An isoleucine on a loop of the target, large ribosomal subunit protein uL24 from Bacteroidota, offers a hydrophobic foothold in a site rich in lysine and arginine. An 88-residue minibinder meets this site with its second and third helices. All structures here are predicted, and each effect comes from a calculated assessment of the interface, with nothing measured.

Target sequence: MNKKKLHVKTGDTVKVIAGDERGKTGRIIAVNLEKQRVTIEGLNLVTKHAKPSAQNPQGGINKVEAPIHASNVVLVDPKSGEATKAARRKNSEGKTERYSKKTGEVI

Starting binder: ESERERFARELRQAVDGAEDLDATLELFQDRIEDNGFRIFELRAKLESGELSPAEAAAVERELRREEFQHEKYREAIDELLERIERQQ

Predicted complex (target, then binder):
Amino acid sequence: MNKKKLHVKTGDTVKVIAGDERGKTGRIIAVNLEKQRVTIEGLNLVTKHAKPSAQNPQGGINKVEAPIHASNVVLVDPKSGEATKAARRKNSEGKTERYSKKTGEVI
Amino acid sequence: ESERERFARELRQAVDGAEDLDATLELFQDRIEDNGFRIFELRAKLESGELSPAEAAAVERELRREEFQHEKYREAIDELLERIERQQ
Repeated sequence: MNKKKLHVKTGDTVKVIAGDERGKTGRIIAVNLEKQRVTIEGLNLVTKHAKPSAQNPQGGINKVEAPIHASNVVLVDPKSGEATKAARRKNSEGKTERYSKKTGEVI
Repeated sequence: ESERERFARELRQAVDGAEDLDATLELFQDRIEDNGFRIFELRAKLESGELSPAEAAAVERELRREEFQHEKYREAIDELLERIERQQ
């Protein structure tokens, strides 16, 4: 049973605190729990070269979001723009909900 | 032995001696999240323009300590993840 977890999930707004993208904000579009990595829309773009082929002898250049270590991001409340930590609590229906510790609002 | 060297040595010993890898991973994930949040706060203080030179120097010193620890926890987490994969 894999017990790995992350402090962020797809759809969260985060700010990058380390590495080449430090200081930038974006929305998570993919999470890799196994590798502890996240992909952020529009950030950490790397150049991928399409291999030369008979139809395209020069190949091509594509930009794709490369994964960022999840530890390098902090959760941001998209309304306030402030960083926050998430926590979990039981709602009135007994289901676990994730909330901002700074504001108390459901994330 | 510097504070940084002691931190790194003690962290390595905790990783090497970990018997419950999942529990150790969860603990380090909580700690690195705290480091990241603290780094964000310290940088915001520096960017505020409200600190005296002495205050800014103290904040910079604390920021560099947090950044070092964050890096070491990230390395430890990656190593724990590799060990967990090998057990599966």

Each design carries one mutation in the parent, meaning the best binder so far.

## I32R

Following I32R, the binder is predicted to bind far more weakly. In the parent, I32 on helix 2 rests against target S71; with arginine, the binder cannot be placed with confidence. A long, positive side chain may be unwelcome against such a basic target.

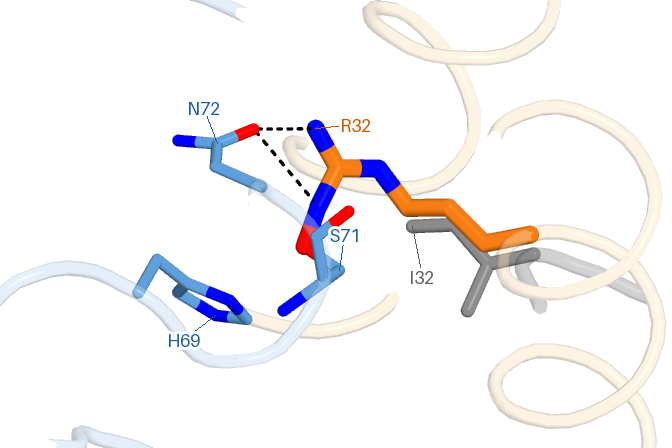
I32R near target H69, S71 and N72, with the old side chain gray, the new one orange and target residues blue. Throughout, dashed lines are the polar contacts of just the one model drawn; only those that persist from model to model count as bonds in the text.

## E67D

The E67D variant is about level with the parent in predicted binding. E67, on helix 3, only grazes target R22, and the shorter aspartate makes no lasting contact. That marginal interaction seems to contribute little, and E67 stays.

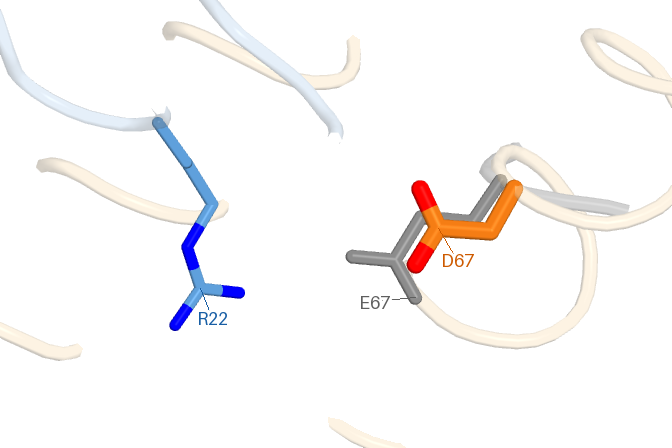
E67D beside target R22.

## G36M

The G36M variant probably binds worse, according to the prediction. G36 on helix 2 lies just within reach of target I17 and V74, and methionine leaves the complex uncertain. Although these neighbours are hydrophobic, the helix may pass too close to leave room for a side chain.

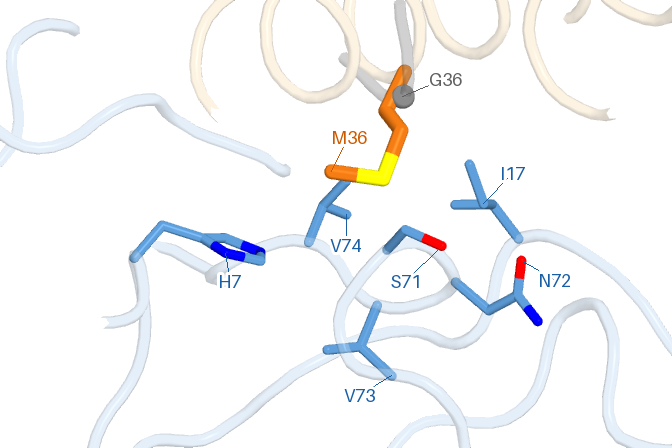
G36M among target H7, I17, S71 and V74.

## H70N

For predicted binding, H70N is harmful. H70 on helix 3 sits against target I17 and S71 and hydrogen bonds to the S71 backbone. The asparagine variant has no reliable placement. Asparagine can also donate a hydrogen bond, but may lack the reach and packing surface of the ring.

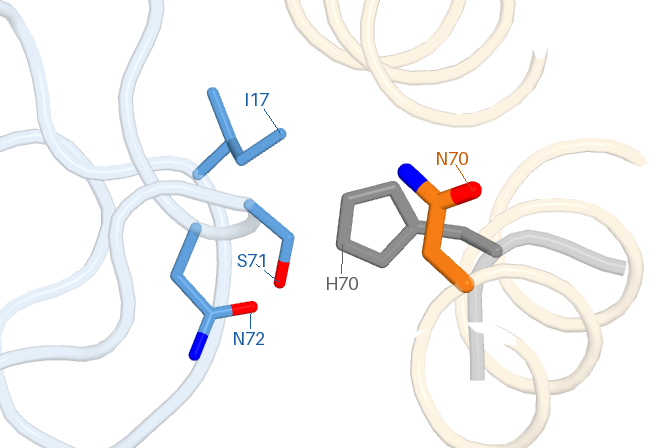
H70N with target I17, S71 and N72.

## R43Q

Modelled in complex with the target, the R43Q variant appears to be a stronger binder. R43 on helix 2 hydrogen bonds to the backbone of target I17, but also brings its positive charge up against target R22. Glutamine keeps the hydrogen bond without the charge, so relief of repulsion is the likely benefit. This design becomes the parent.

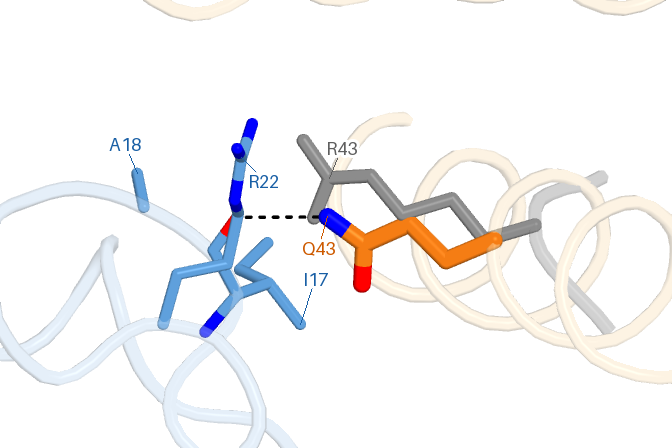
R43Q beside target I17, A18 and R22.

## D78L

Following D78L, the binder is expected to bind far more weakly. D78 on helix 3 hydrogen bonds to target H69, and in the starting design it also forms a salt bridge with target R37. Leucine can do neither, and no dependable complex emerges. The position seems to need a polar, probably acidic, group.

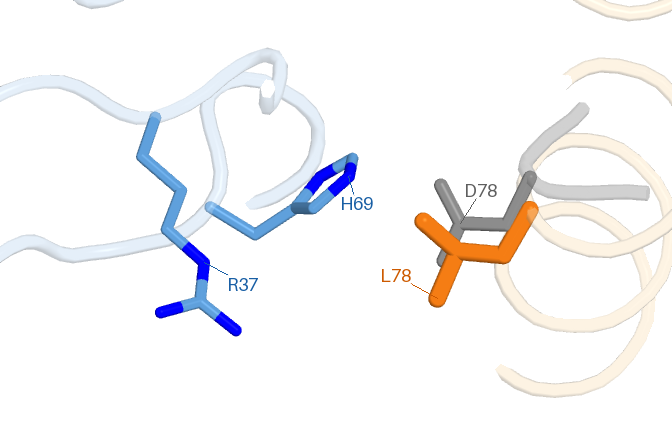
D78L with target R37 and H69.

## H70L

The H70L variant is a weaker predicted binder than the parent. Here H70 bonds to the backbone of target S71 and packs against S71 and N72. Leucine loses the bond and only brushes target I17, S71 and N72. New packing of binder E26 on target K5 and binder E33 on target K85 does not compensate. Together with H70N, this suggests that both the shape and the polarity of histidine matter.

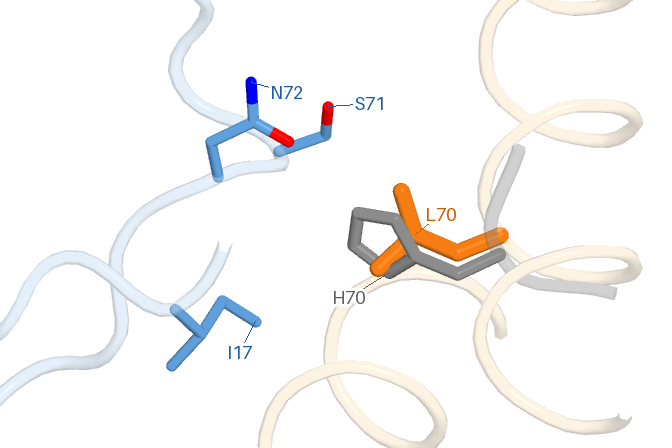
H70L near target I17, S71 and N72.

## F37V

The F37V variant is predicted to bind far better. F37 on helix 2 lies across target A83, T84 and K85, whereas valine touches only A83. Around it, binder D30 gains a salt bridge to target K85, binder E33 packs against that lysine, and binder E41 pairs with target K102.

Some contacts go: the hydrogen bonds from binder Q29 to target Q36 and binder R74 to target N72, and the packing of binder I32 on target S71. Removing the bulky ring plausibly lets the helix settle with its acidic residues nearer the lysines. This design becomes the parent.

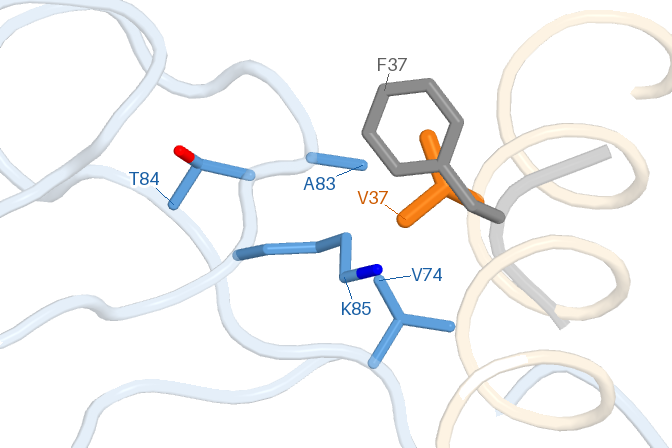
F37V with target V74, A83, T84 and K85.

## D22E

For computed binding, D22E is inconsequential. D22 on helix 2 touches target N2, while the longer glutamate touches K3. The charge is unchanged and one contact near the target's N-terminus replaces another, which may explain the even result. The parent keeps D22.

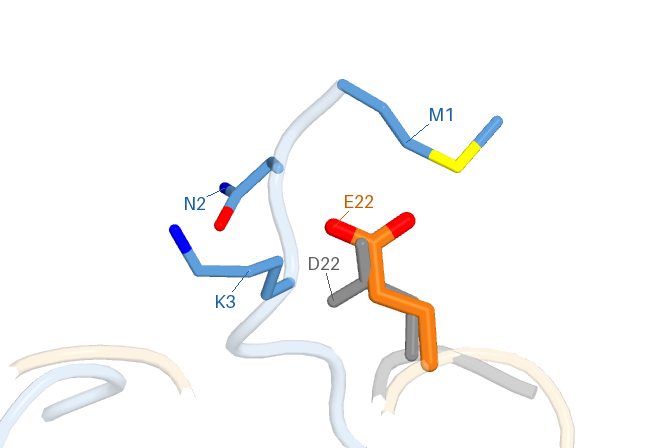
D22E beside target M1, N2 and K3.

## P53G

Modelled with the target, the P53G variant seems no different as a binder. Neither proline nor the more flexible glycine holds a target contact from this position on helix 3. A salt bridge appears elsewhere, between binder E26 and target K5, without evident benefit, and P53 stays.

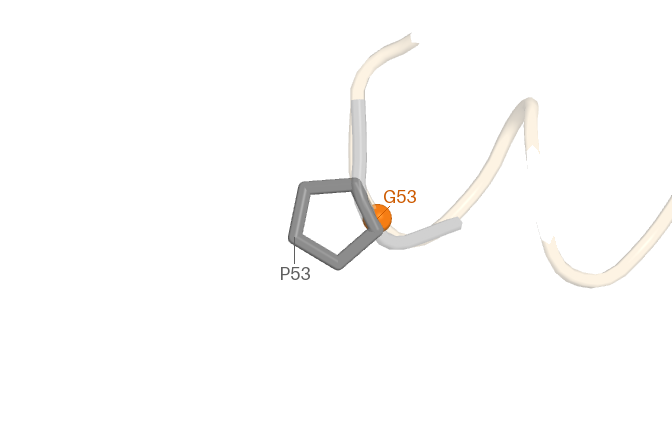
P53G, with no target residue close enough to draw.

## A58R

Following A58R, the binder is predicted to bind about as strongly as before. Neither residue at this helix 3 position engages the target, so the added charge is presumably too distant to matter. The mutation is not kept.

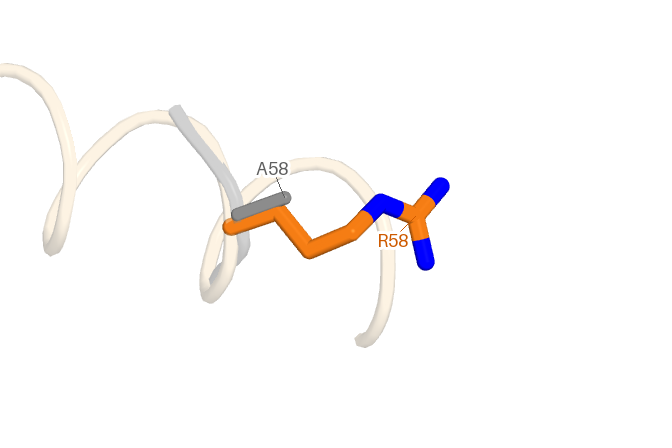
A58R, with no target residue near enough to show.

## G36V

The G36V variant is a far weaker predicted binder than the parent. Glycine lightly touches target I17 and V74, and with valine the binding arrangement becomes uncertain, as it does with methionine. Valine branches right beside the backbone and may hold helix 2 off the target. Both results point to a lack of space.

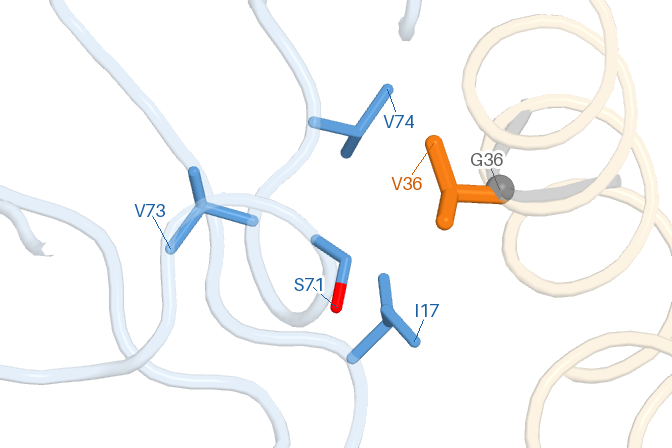
G36V among target I17, S71, V73 and V74.

## I32Q

The I32Q variant probably binds better, by the prediction. In this parent I32 only skims target S71, and glutamine does the same, so the local contacts do not explain the gain. Elsewhere, binder R74 no longer sits close to target R37, which may ease repulsion. A neutral polar side chain evidently suits a position where arginine, in the starting binder, fares badly. This design becomes the parent.

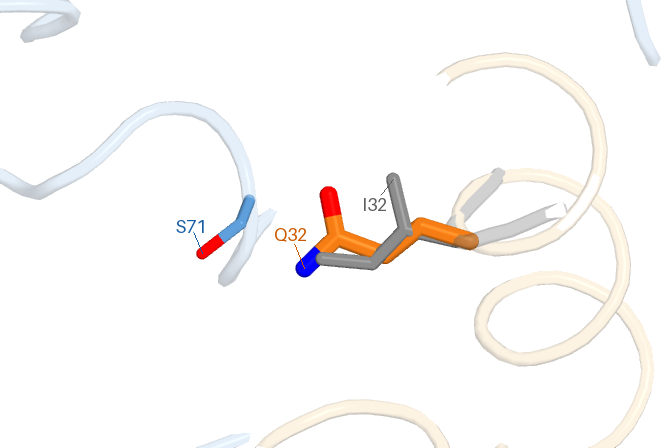
I32Q beside target S71.

## I84A

For predicted binding, I84A makes little difference. I84 on helix 3 has no persistent target contact, while alanine rests against target M1 and forms a backbone-to-backbone hydrogen bond with it. Chain ends are often mobile, so these contacts may be worth little. I84 stays.

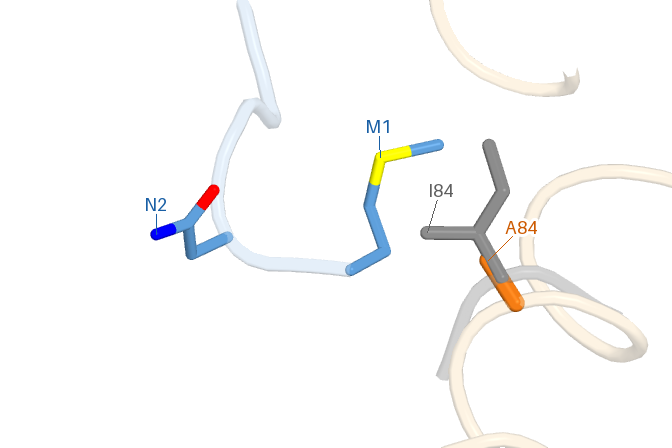
I84A near target M1 and N2.

## V37I

In the modelled complex, the V37I variant appears to bind about as well as the parent. Isoleucine extends the contact from target A83 to T84 and K85, the same residues that phenylalanine touches. The drawback of phenylalanine therefore seems to lie in its bulk or shape rather than in touching these residues. Valine is retained.

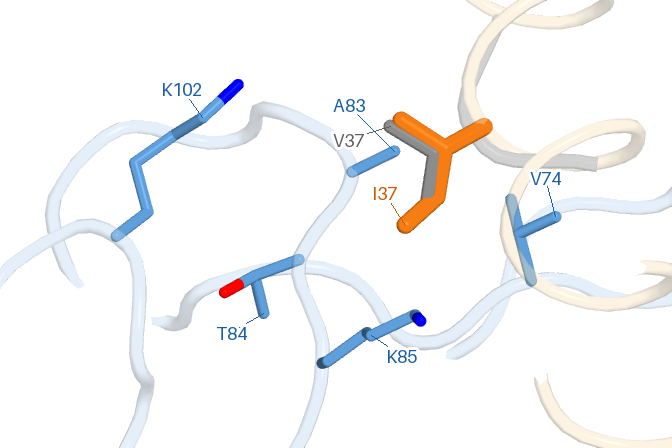
V37I with target V74, A83, T84, K85 and K102.

## F40I

Following F40I, expected binding is about unchanged. F40 on helix 2 covers target K15, V74, E82 and A83; isoleucine gives up E82 and reaches I17. Binder H70 also gains packing on target I17, and binder R74 a hydrogen bond to target H69. An aromatic ring seems unnecessary here, though the parent keeps it.

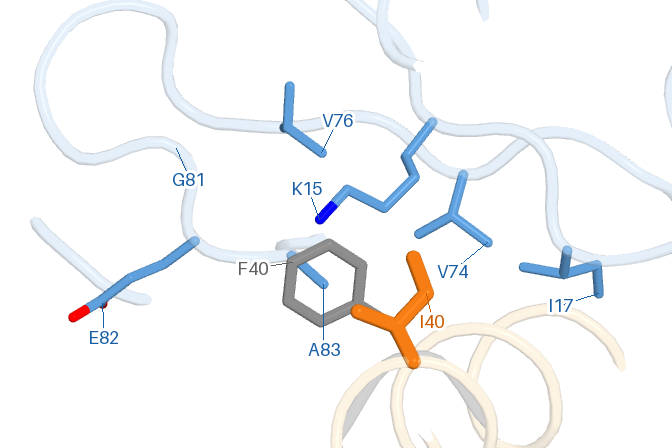
F40I among target K15, I17, V74, E82 and A83.

## F40W

The F40W variant is essentially no different from the parent in predicted binding. Tryptophan covers the same target residues as phenylalanine, and binder V37 picks up target T84. This patch appears open enough to accept hydrophobic side chains of quite different sizes. F40 stays.

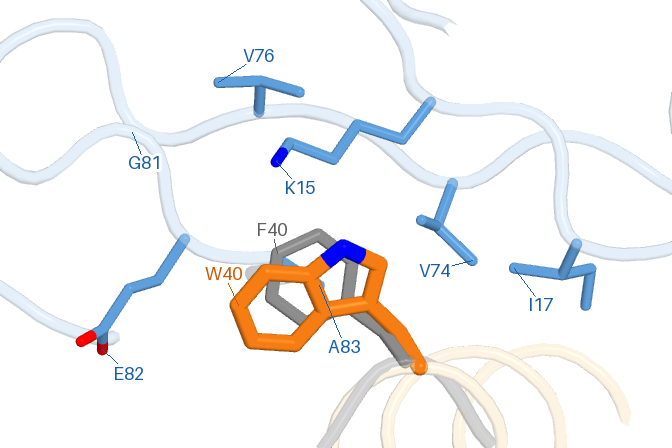
F40W among target K15, I17, V74, E82 and A83.

## The best design and what the target favors

The best design carries R43Q, F37V and I32Q, and is predicted to bind far better than the start, with a confidently modelled interface.

Final binder: ESERERFARELRQAVDGAEDLDATLELFQDRQEDNGVRIFELQAKLESGELSPAEAAAVERELRREEFQHEKYREAIDELLERIERQQ

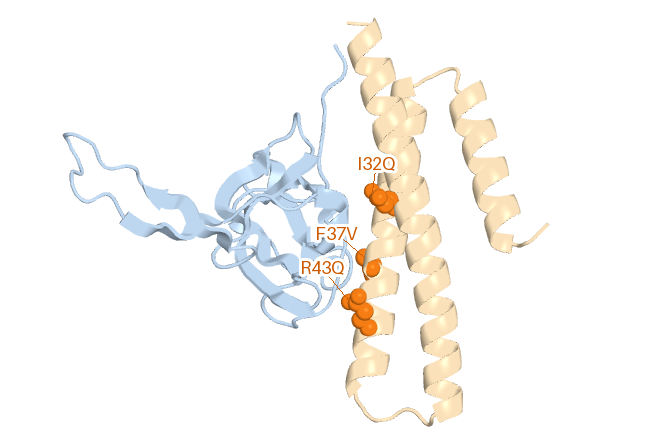
The final complex, with the target pale blue, the binder pale orange and the side chains changed by I32Q, F37V and R43Q as orange spheres.

Helix 2 carries most of the interface. The predictions favor glycine at binder position 36, with hydrophobic residues around it: valine or isoleucine at 37 against target A83, I39 against target I17, and phenylalanine, isoleucine or tryptophan at 40. Acidic residues flank this patch, with binder D30 and D34 pairing with target K85 and binder E41 with target K102, although these residues and I39 are not tested by mutation. Neutral glutamine is favored at binder position 32 and at 43, where it bonds to the backbone of target I17.

On helix 3, the predictions favor histidine at 70, bonded to the backbone of target S71. They also strongly prefer aspartate to leucine at 78, even though its bond to target H69 is not among the final contacts. The mutations at binder positions 22, 53, 58, 67 and 84 matter little. The choices to avoid are arginine at 32 or 43, added bulk at 36, phenylalanine at 37, and the loss of H70 or D78.